# Side-chain changes in a minibinder against a DUF386 domain-containing protein

The target was a DUF386 domain-containing protein from Bacteroidota.

Target sequence: MIIDRIENASLYYALGSGIAEALKYIKSNDLSKIEPGKYEIIKDKIQMIVNEYEQKCTDRVTMEAHRKNIDVQFWVSGSELMGYAPFQTQSVLEPYAEKKDCGLYAADGTFSKLEPGMFTIYFPTDLHTAVVDVDCNSKVRKIVFKVLID

Starting binder sequence: GRIKRLTAAELAGVKDEELRDALKRTFDAAVEVERTGSEAAAHRRDYNAQRVRILLPQMDEHDRRRARRYMARL

Predicted structure:
């Protein structure tokens, strides 16, 4: 798992061409003006998801993991408290579904505040989730790049 | 119980496949929580309810209005 500011993105280009393309796309484009939805950045390799939502208060931490894709997440506006745990022997809440590229797990973890201009990178070995911050009515604009592992 | 699963007709009325799945899983889990008190089901309910909220700005008005109406039952 990686957490950093977009100004430091070039440190991570060597992790893979798909990760580099996602990070360069963030640096080269005004992501505040794109309508919420799904966009193909590189056909069959990189999908961009533009999400806008209000956070909901909850005491439950539900972690997810992916197998086919690496997540590159970027905060455009608003902040989130993001949970992370290394994927080990956590209790399964929902088995991995290939069509969704997602499994759900009950996990304790490390929590970090993500603010505008920050990004994360989650590999298949990284359990992650957004949890509610103290301001549970805040609006968030977050970009998620799904980078296919080939 | 007071909370009921969405019917096949209600689910079929939602056009977006991902929104339909998130709504189904929210209500199926909510029914399970009410019947059993299962903590695992409560996790699934809360996770999928948040999926619905994240998806709504991406939907047309038809699906958005239906999802809001269903979510108001919770």
């Amino acid at each position: 798992m990686i957490i950093d500011r977009i100004e430091n993105a070039s440190l991570y280009y060597a992790l893979g061409s798909g990760i580099a393309e996602a990070l360069k796309y963030i640096k080269s484009n005004d992501l505040s003006k794109i309508e919420p939805g799904k966009y193909e950045i590189i056909k069959d390799k990189i999908q961009m998801i533009v999400n806008e939502y209000e956070q909901k208060c909850t005491d439950r931490v539900t972690m997810e993991a992916h197998r086919k894709n690496i997540d590159v997440q970027f905060w455009v506006s608003g902040s989130e408290l993001m949970g992370y745990a290394p994927f080990q022997t956590q209790s399964v809440l929902e088995p991995y579904a290939e069509k969704k590229d997602c499994g759900l797990y009950a996990a304790d973890g490390t929590f970090s505040k993500l603010e505008p201009g920050m990004f994360t990178i989650y590999f298949p070995t990284d359990l992650h989730t957004a949890v509610v911050d103290v301001d549970c009515n805040s609006k968030v604009r977050k970009i998620v790049f799904k980078v296919l592992i080939d | 119980g007071r909370i009921k699963r969405l019917t096949a007709a209600e689910l079929a009325g939602v056009k977006d496949e991902e929104l339909r799945d998130a709504l189904k899983r929210t209500f199926d889990a909510a029914v399970e929580v009410e019947r059993t008190g299962s903590e695992a089901a409560a996790h699934r309910r809360d996770y999928n309810a948040q999926r619905v909220r994240i998806l709504l700005p991406q939907m047309d008005e038809h699906d958005r209005r239906r999802a809001r109406r269903y979510m108001a039952r919770l």

All structures and outcomes described here were computed predictions, and none was measured at the bench.

## The contacts of helices 2 and 3

The interaction made by the R25Q/E39Q/R44E mutant was predicted to lose much of its strength against the starting design. No reliable bound structure emerged. Binder R25, in helix 2, had formed a salt bridge with target E94, while in helix 3, E39 had paired with target R60 and R44 had hydrogen-bonded to the backbone of target L93. Glutamine cannot form salt bridges and glutamate cannot donate that hydrogen bond, so any of the changes could have contributed.

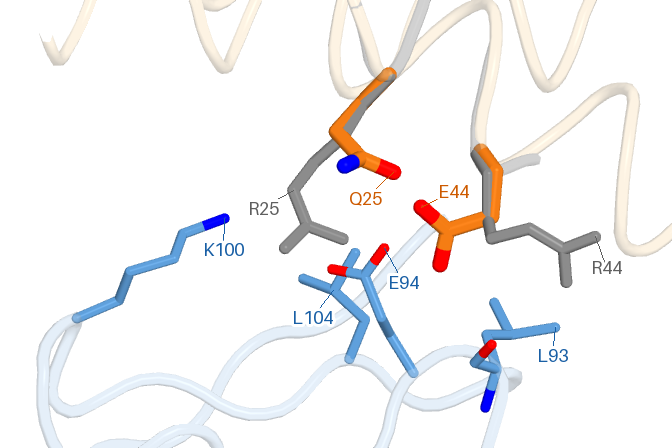
R25Q and R44E overlaid on the earlier pose near target L93, E94 and K100, with old side chains gray, new ones orange and target residues blue. Dashes in these pictures mark polar contacts in a single prediction; only those that persist from model to model count as bonds in the text.

H43E/R44E/Y47F probably left the binder holding the target far less tightly. Binder H43 had rested against target R60, V61 and L93, with hydrogen bonds to T62 and the V61 backbone. Binder Y47 had covered target T62 and L104 and hydrogen-bonded to E64, which phenylalanine, lacking the hydroxyl, cannot do. The mutant could not be placed with confidence, perhaps also because it brought new acids toward the nonpolar L93 and acidic E94 of the target.

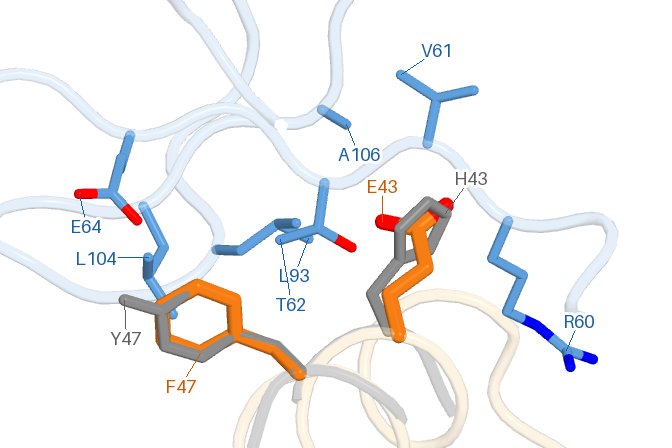
Y47F and H43E overlaid on the earlier pose, with target V61, T62, E64, L93 and L104.

Swapping in E18F/Q58R was expected to make a much weaker binder. Binder E18, in helix 2, had formed a salt bridge with target K38. Binder Q58, in helix 3, had lain against target P36 and G37 and hydrogen-bonded to N51. The mutant's pose was uncertain, but phenylalanine offers the lysine no countercharge, and arginine may have been too long for the glutamine's site.

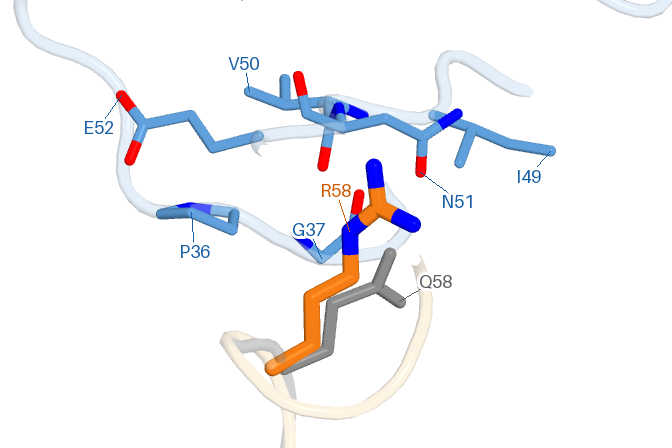
Q58R overlaid on the earlier pose beside target P36, G37 and N51.

As a result of E39V/R44G/Y47F/Q58H, predicted affinity decreased sharply. The changes removed the binder groups that had bonded to target R60, L93 and E64, and put a rigid ring in place of the amide facing target N51. Glycine may also have loosened helix 3. Without a dependable model of the complex, these effects could not be separated.

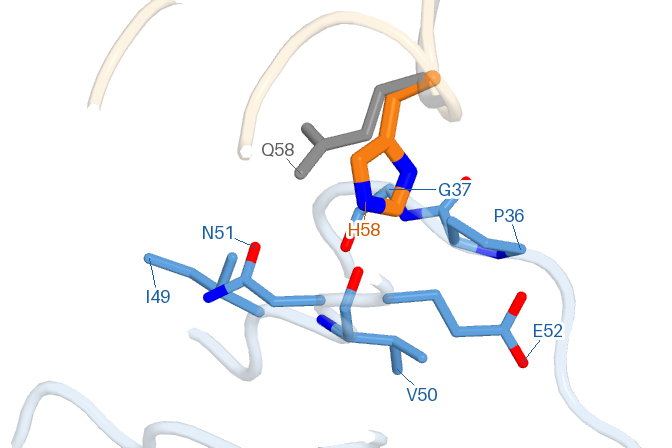
Q58H superimposed on the earlier pose near target P36, G37 and N51.

The D21E/Y47S/I54M mutant's predicted affinity sank far below that of the current lead, still the starting design. Binder D21 had only grazed target K100, and its replacement kept the charge. Serine, however, is too small to cover target T62 and L104 as Y47 had, and methionine is more flexible than the branched I54 that had sat against target N51 and Y53. Lost packing was a plausible cause, although no clear pose confirmed it.

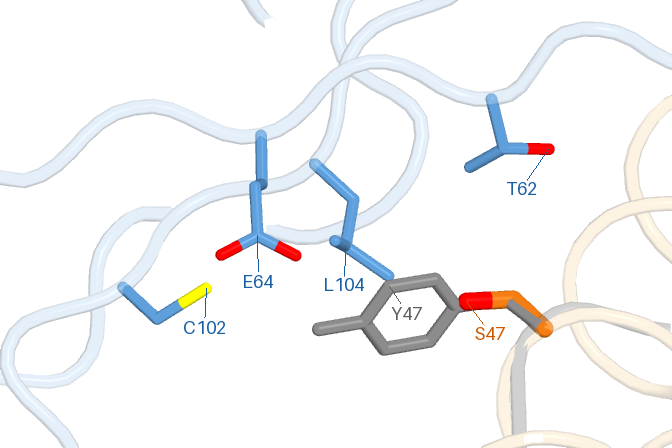
Y47S overlaid on the earlier pose, with target T62, E64 and L104.

The modelled interaction of the E18K/A42K/Q50I mutant was much weaker than that of the current lead. Binder E18 had paired with target K38, and A42 had lain against target R60, so each lysine would have faced another positive charge. Binder Q50 had merely brushed target residues Y53 to K56. Repulsion was a reasonable inference, though the binding geometry remained unresolved.

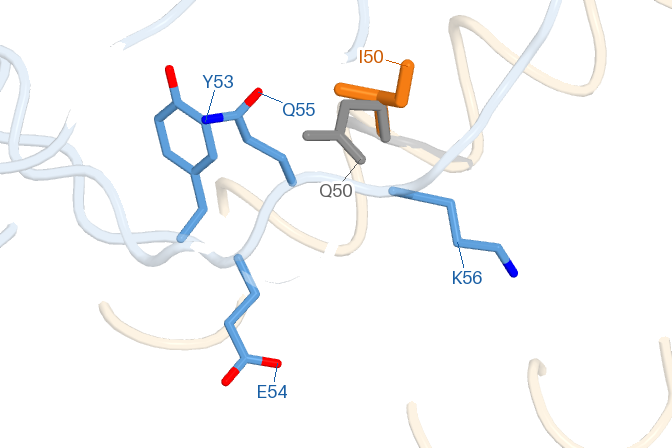
Q50I superimposed on the earlier pose beside target Y53, E54, Q55 and K56.

## The periphery and the charged rim

I3L/E17D probably left the binder gripping the target more tightly, and this mutant became the current lead. Neither binder position, 3 in a loop or 17 in helix 2, touched the target consistently before or after. Elsewhere, binder R25, R44 and Y47 gained packing against target E94, L93 and E64, respectively. The effect may have been indirect, as the changed residues' own contacts did not explain it.

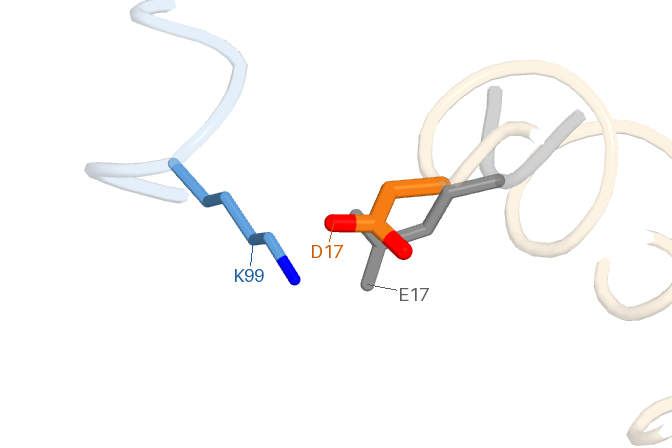
E17D shown with target K99.

Introducing E18Q/E39K gave what was predicted to be a far weaker binder than the current lead. The binder acids had formed salt bridges with target K38 and R60. Glutamine preserved the approximate shape of the first without its charge, while lysine reversed the charge of the second. No trustworthy pose was found, consistent with a need for at least one of these pairings in that design.

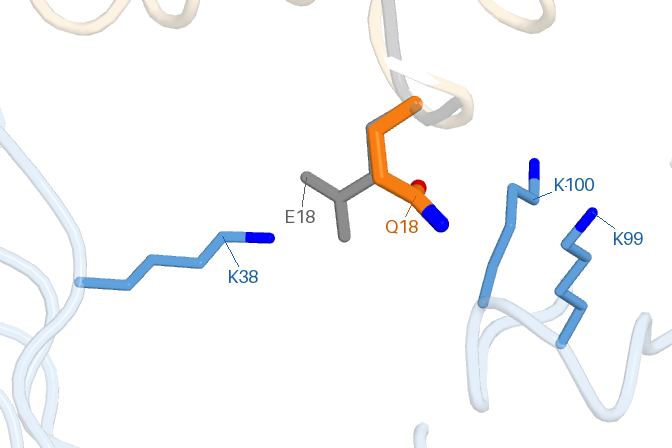
E18Q overlaid on the earlier pose, with target K38, K99 and K100.

With T26A/S38D/N48H/R53D, computed affinity increased, and all four changes were carried forward. Binder positions 26 and 38 made no lasting contact in either form, and H48 kept the hydrogen bond that N48 had made to target E94. Binder R53 had no longer been engaging the target steadily, whereas D53 lay against target K56 and formed a salt bridge with it. This charge match may have helped, but other contacts shifted too. Binder D21 paired with target K100, H43 gained packing and a hydrogen bond at target D59, and binder E39, A42 and H43 lost their contacts with target R60.

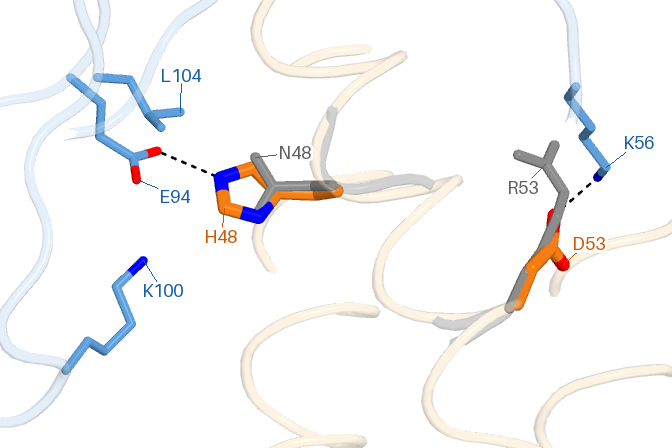
N48H and R53D with target K56, E94, K100 and L104.

## Helix 3 along the target's strands and loops

The A40V/D53V/P57L mutant's affinity probably fell well below that of the current lead. Binder A40 had only skimmed target L93, D53 had paired with target K56, and P57 had rested against target P36. Valine could not maintain the salt bridge, and the larger side chains at 40 and 57 may have fitted poorly, but the predicted complex was too uncertain to tell.

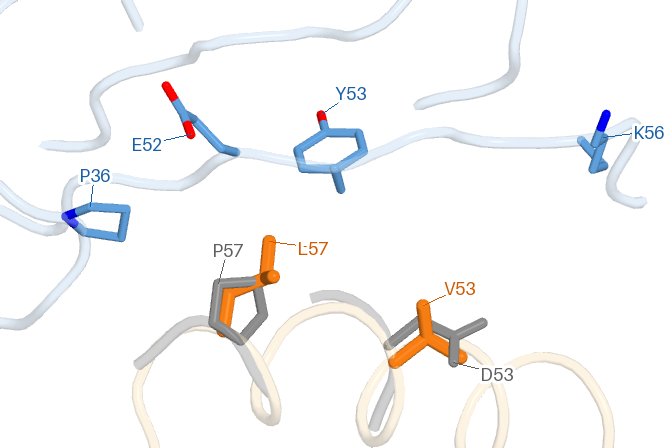
P57L and D53V with target P36, Y53 and K56.

The interaction made by R44M/H48F/Q58V was predicted to lose a great deal of strength against the current lead. Binder M44 still lay against target L93 and E94 but lacked arginine's hydrogen bond to the L93 backbone. F48 exchanged the hydrogen bond to target E94 for packing against L104, and V58 touched target G37 and N51 without the P36 contact or the bond to N51. Binder I54 gained a backbone hydrogen bond to target N51, while R25 and H43 lost contacts. Nonpolar packing apparently could not replace the polar bonds.

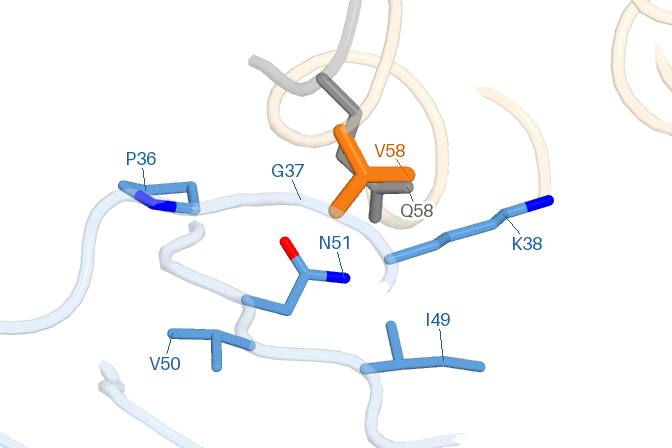
Q58V beside target P36, G37 and N51.

Y47P/D53A/Q58R probably left the binder attached much less tightly, and it yielded no convincing bound arrangement. Proline removed the ring and hydroxyl that had engaged target T62, L104 and E64, and was liable to kink helix 3. Alanine gave up the charge facing target K56, and arginine again replaced the amide bonded to target N51.

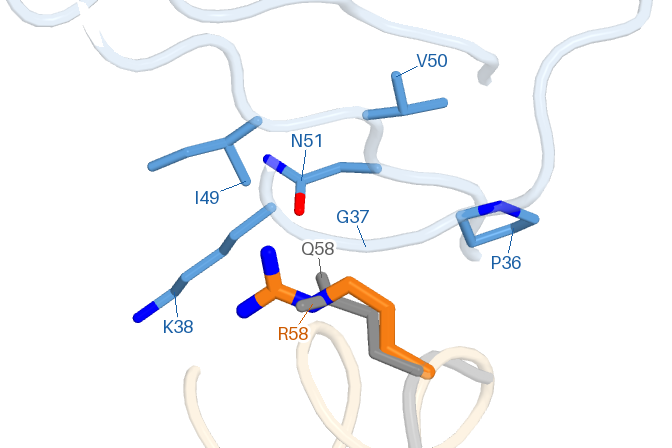
Q58R overlaid on the earlier pose near target P36, G37, K38 and N51.

Swapping in E18Q/I54V was expected to leave a much weaker binder. Both changes were chemically modest: one neutralized the partner of target K38, and the other shortened the side chain against target N51 and Y53 by one carbon. Even so, the binder could no longer be placed reliably, suggesting little tolerance at one or both sites.

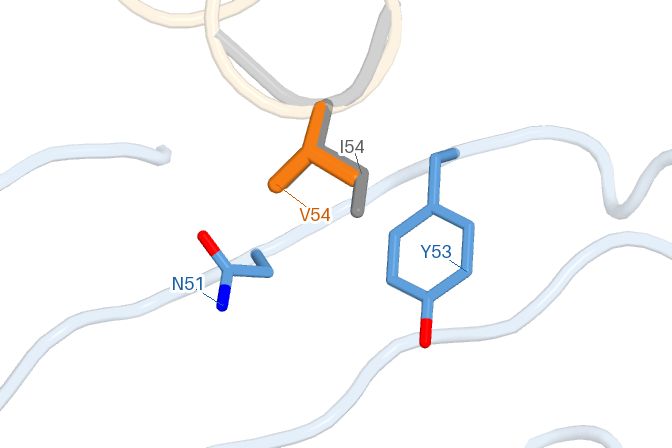
I54V superimposed on the earlier pose, with target N51 and Y53.

As a result of E18Y/A40Y/I54M, modelled affinity dropped steeply. Tyrosine could not reproduce the salt bridge from binder E18 to target K38, and a second tyrosine added bulk where A40 had lightly touched target L93. Methionine again replaced the branched side chain against target N51 and Y53. The pose was doubtful, leaving each change's share unknown.

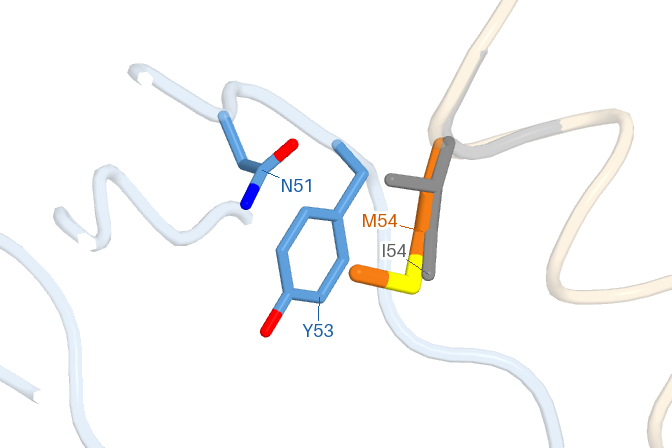
I54M with target N51 and Y53.

## The surface around target D59 and V131

The K24E/D46L/R51M mutant's predicted affinity rose above that of the current lead, which it replaced. Binder position 24 had no regular target contact before or after. Binder D46, originally bonded to target T58 and R60, had come to lie near the like-charged target D59, and leucine packed against that residue instead. Binder R51 had been close to target K100, whereas methionine lightly touched target A130 and V131. Binder Y47 and Q50 also gained packing against A130 and V131, respectively. Relief of charge repulsion was a likely explanation, though no change was tested alone.

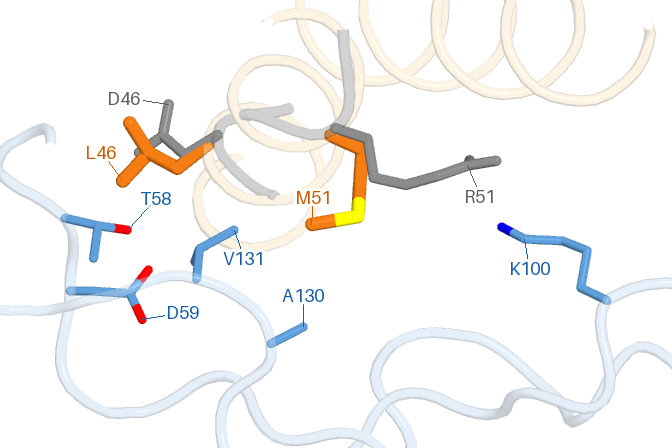
D46L and R51M with target D59, K100, A130 and V131.

The A26L/L46D/H48T/D53E mutant's computed interaction was far weaker than that of the current lead. Binder position 26 remained out of contact. Restoring D46 traded packing against target D59 for a marginal contact with C57, T48 lost the hydrogen bond to target E94, and E53 left target K56 and only grazed Y53. Binder Q50 shifted from target V131 to E54, Q55 and K56, while H43 and Y47 lost packing against target L93 and A130. The new contacts of Q50 seemingly did not compensate.

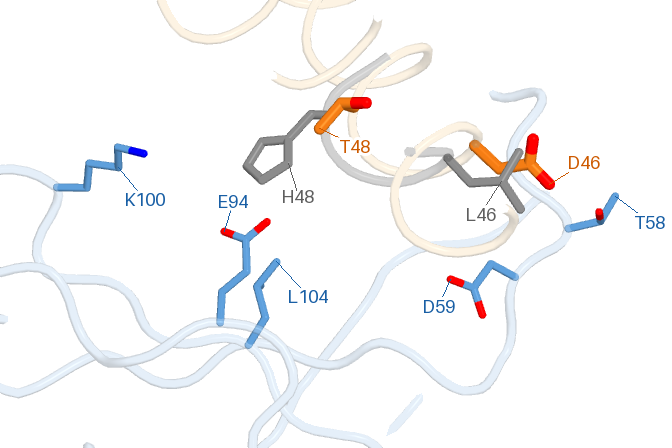
L46D and H48T with target T58, D59, E94 and L104.

## The interface as a whole

The best design was the K24E/D46L/R51M mutant, which also carried I3L/E17D and T26A/S38D/N48H/R53D. It had a confidently modelled interface and was predicted to bind far more strongly than the starting design.

Final binder sequence: GRLKRLTAAELAGVKDDELRDALERAFDAAVEVERTGDEAAAHRRLYHAQMVDILLPQMDEHDRRRARRYMARL

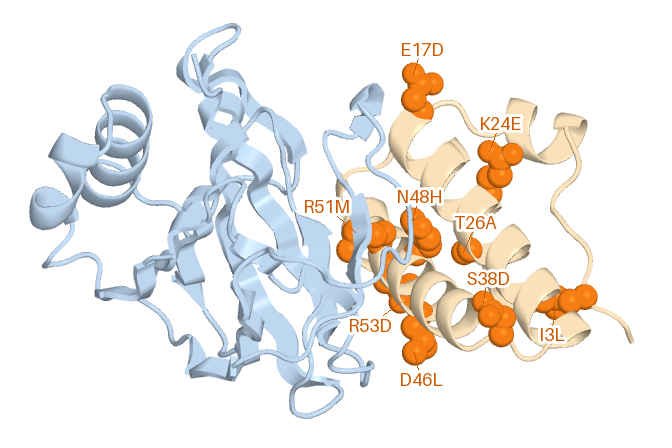
The final complex, with the target pale blue, the binder pale orange and side chains that differ from the start as orange spheres.

Because changes always came in groups, the preference at each position remained an inference. In helix 2, the predictions favored charges complementary to the target: E18 for target K38, D21 for target K100 and R25 for target E94.

Helix 3 carried most of the interface, and there the predictions favored side chains that both packed and hydrogen-bonded: binder H43 at target D59, V61 and L93, R44 at target L93 and E94, Y47 at target T62, E64, L104 and A130, and Q58 at target P36, G37 and N51. They also favored a hydrogen-bond donor at binder position 48 for target E94 and a short acid at 53 beside target K56. The remaining packing came from binder L46 against target D59, Q50 against target V131, the branched I54 against target N51 and Y53, and P57 against target P36.

The predictions argued against placing like charges near target D59, K38 or K100, although binder R25 was tolerated near the last while paired with target E94. They also disfavored exchanging hydrogen-bonding side chains for purely nonpolar ones at binder positions 44, 47, 48 and 58. Every mutant that altered binder E18, Y47, I54 or Q58 was predicted to bind far more weakly, even when the substitution was conservative.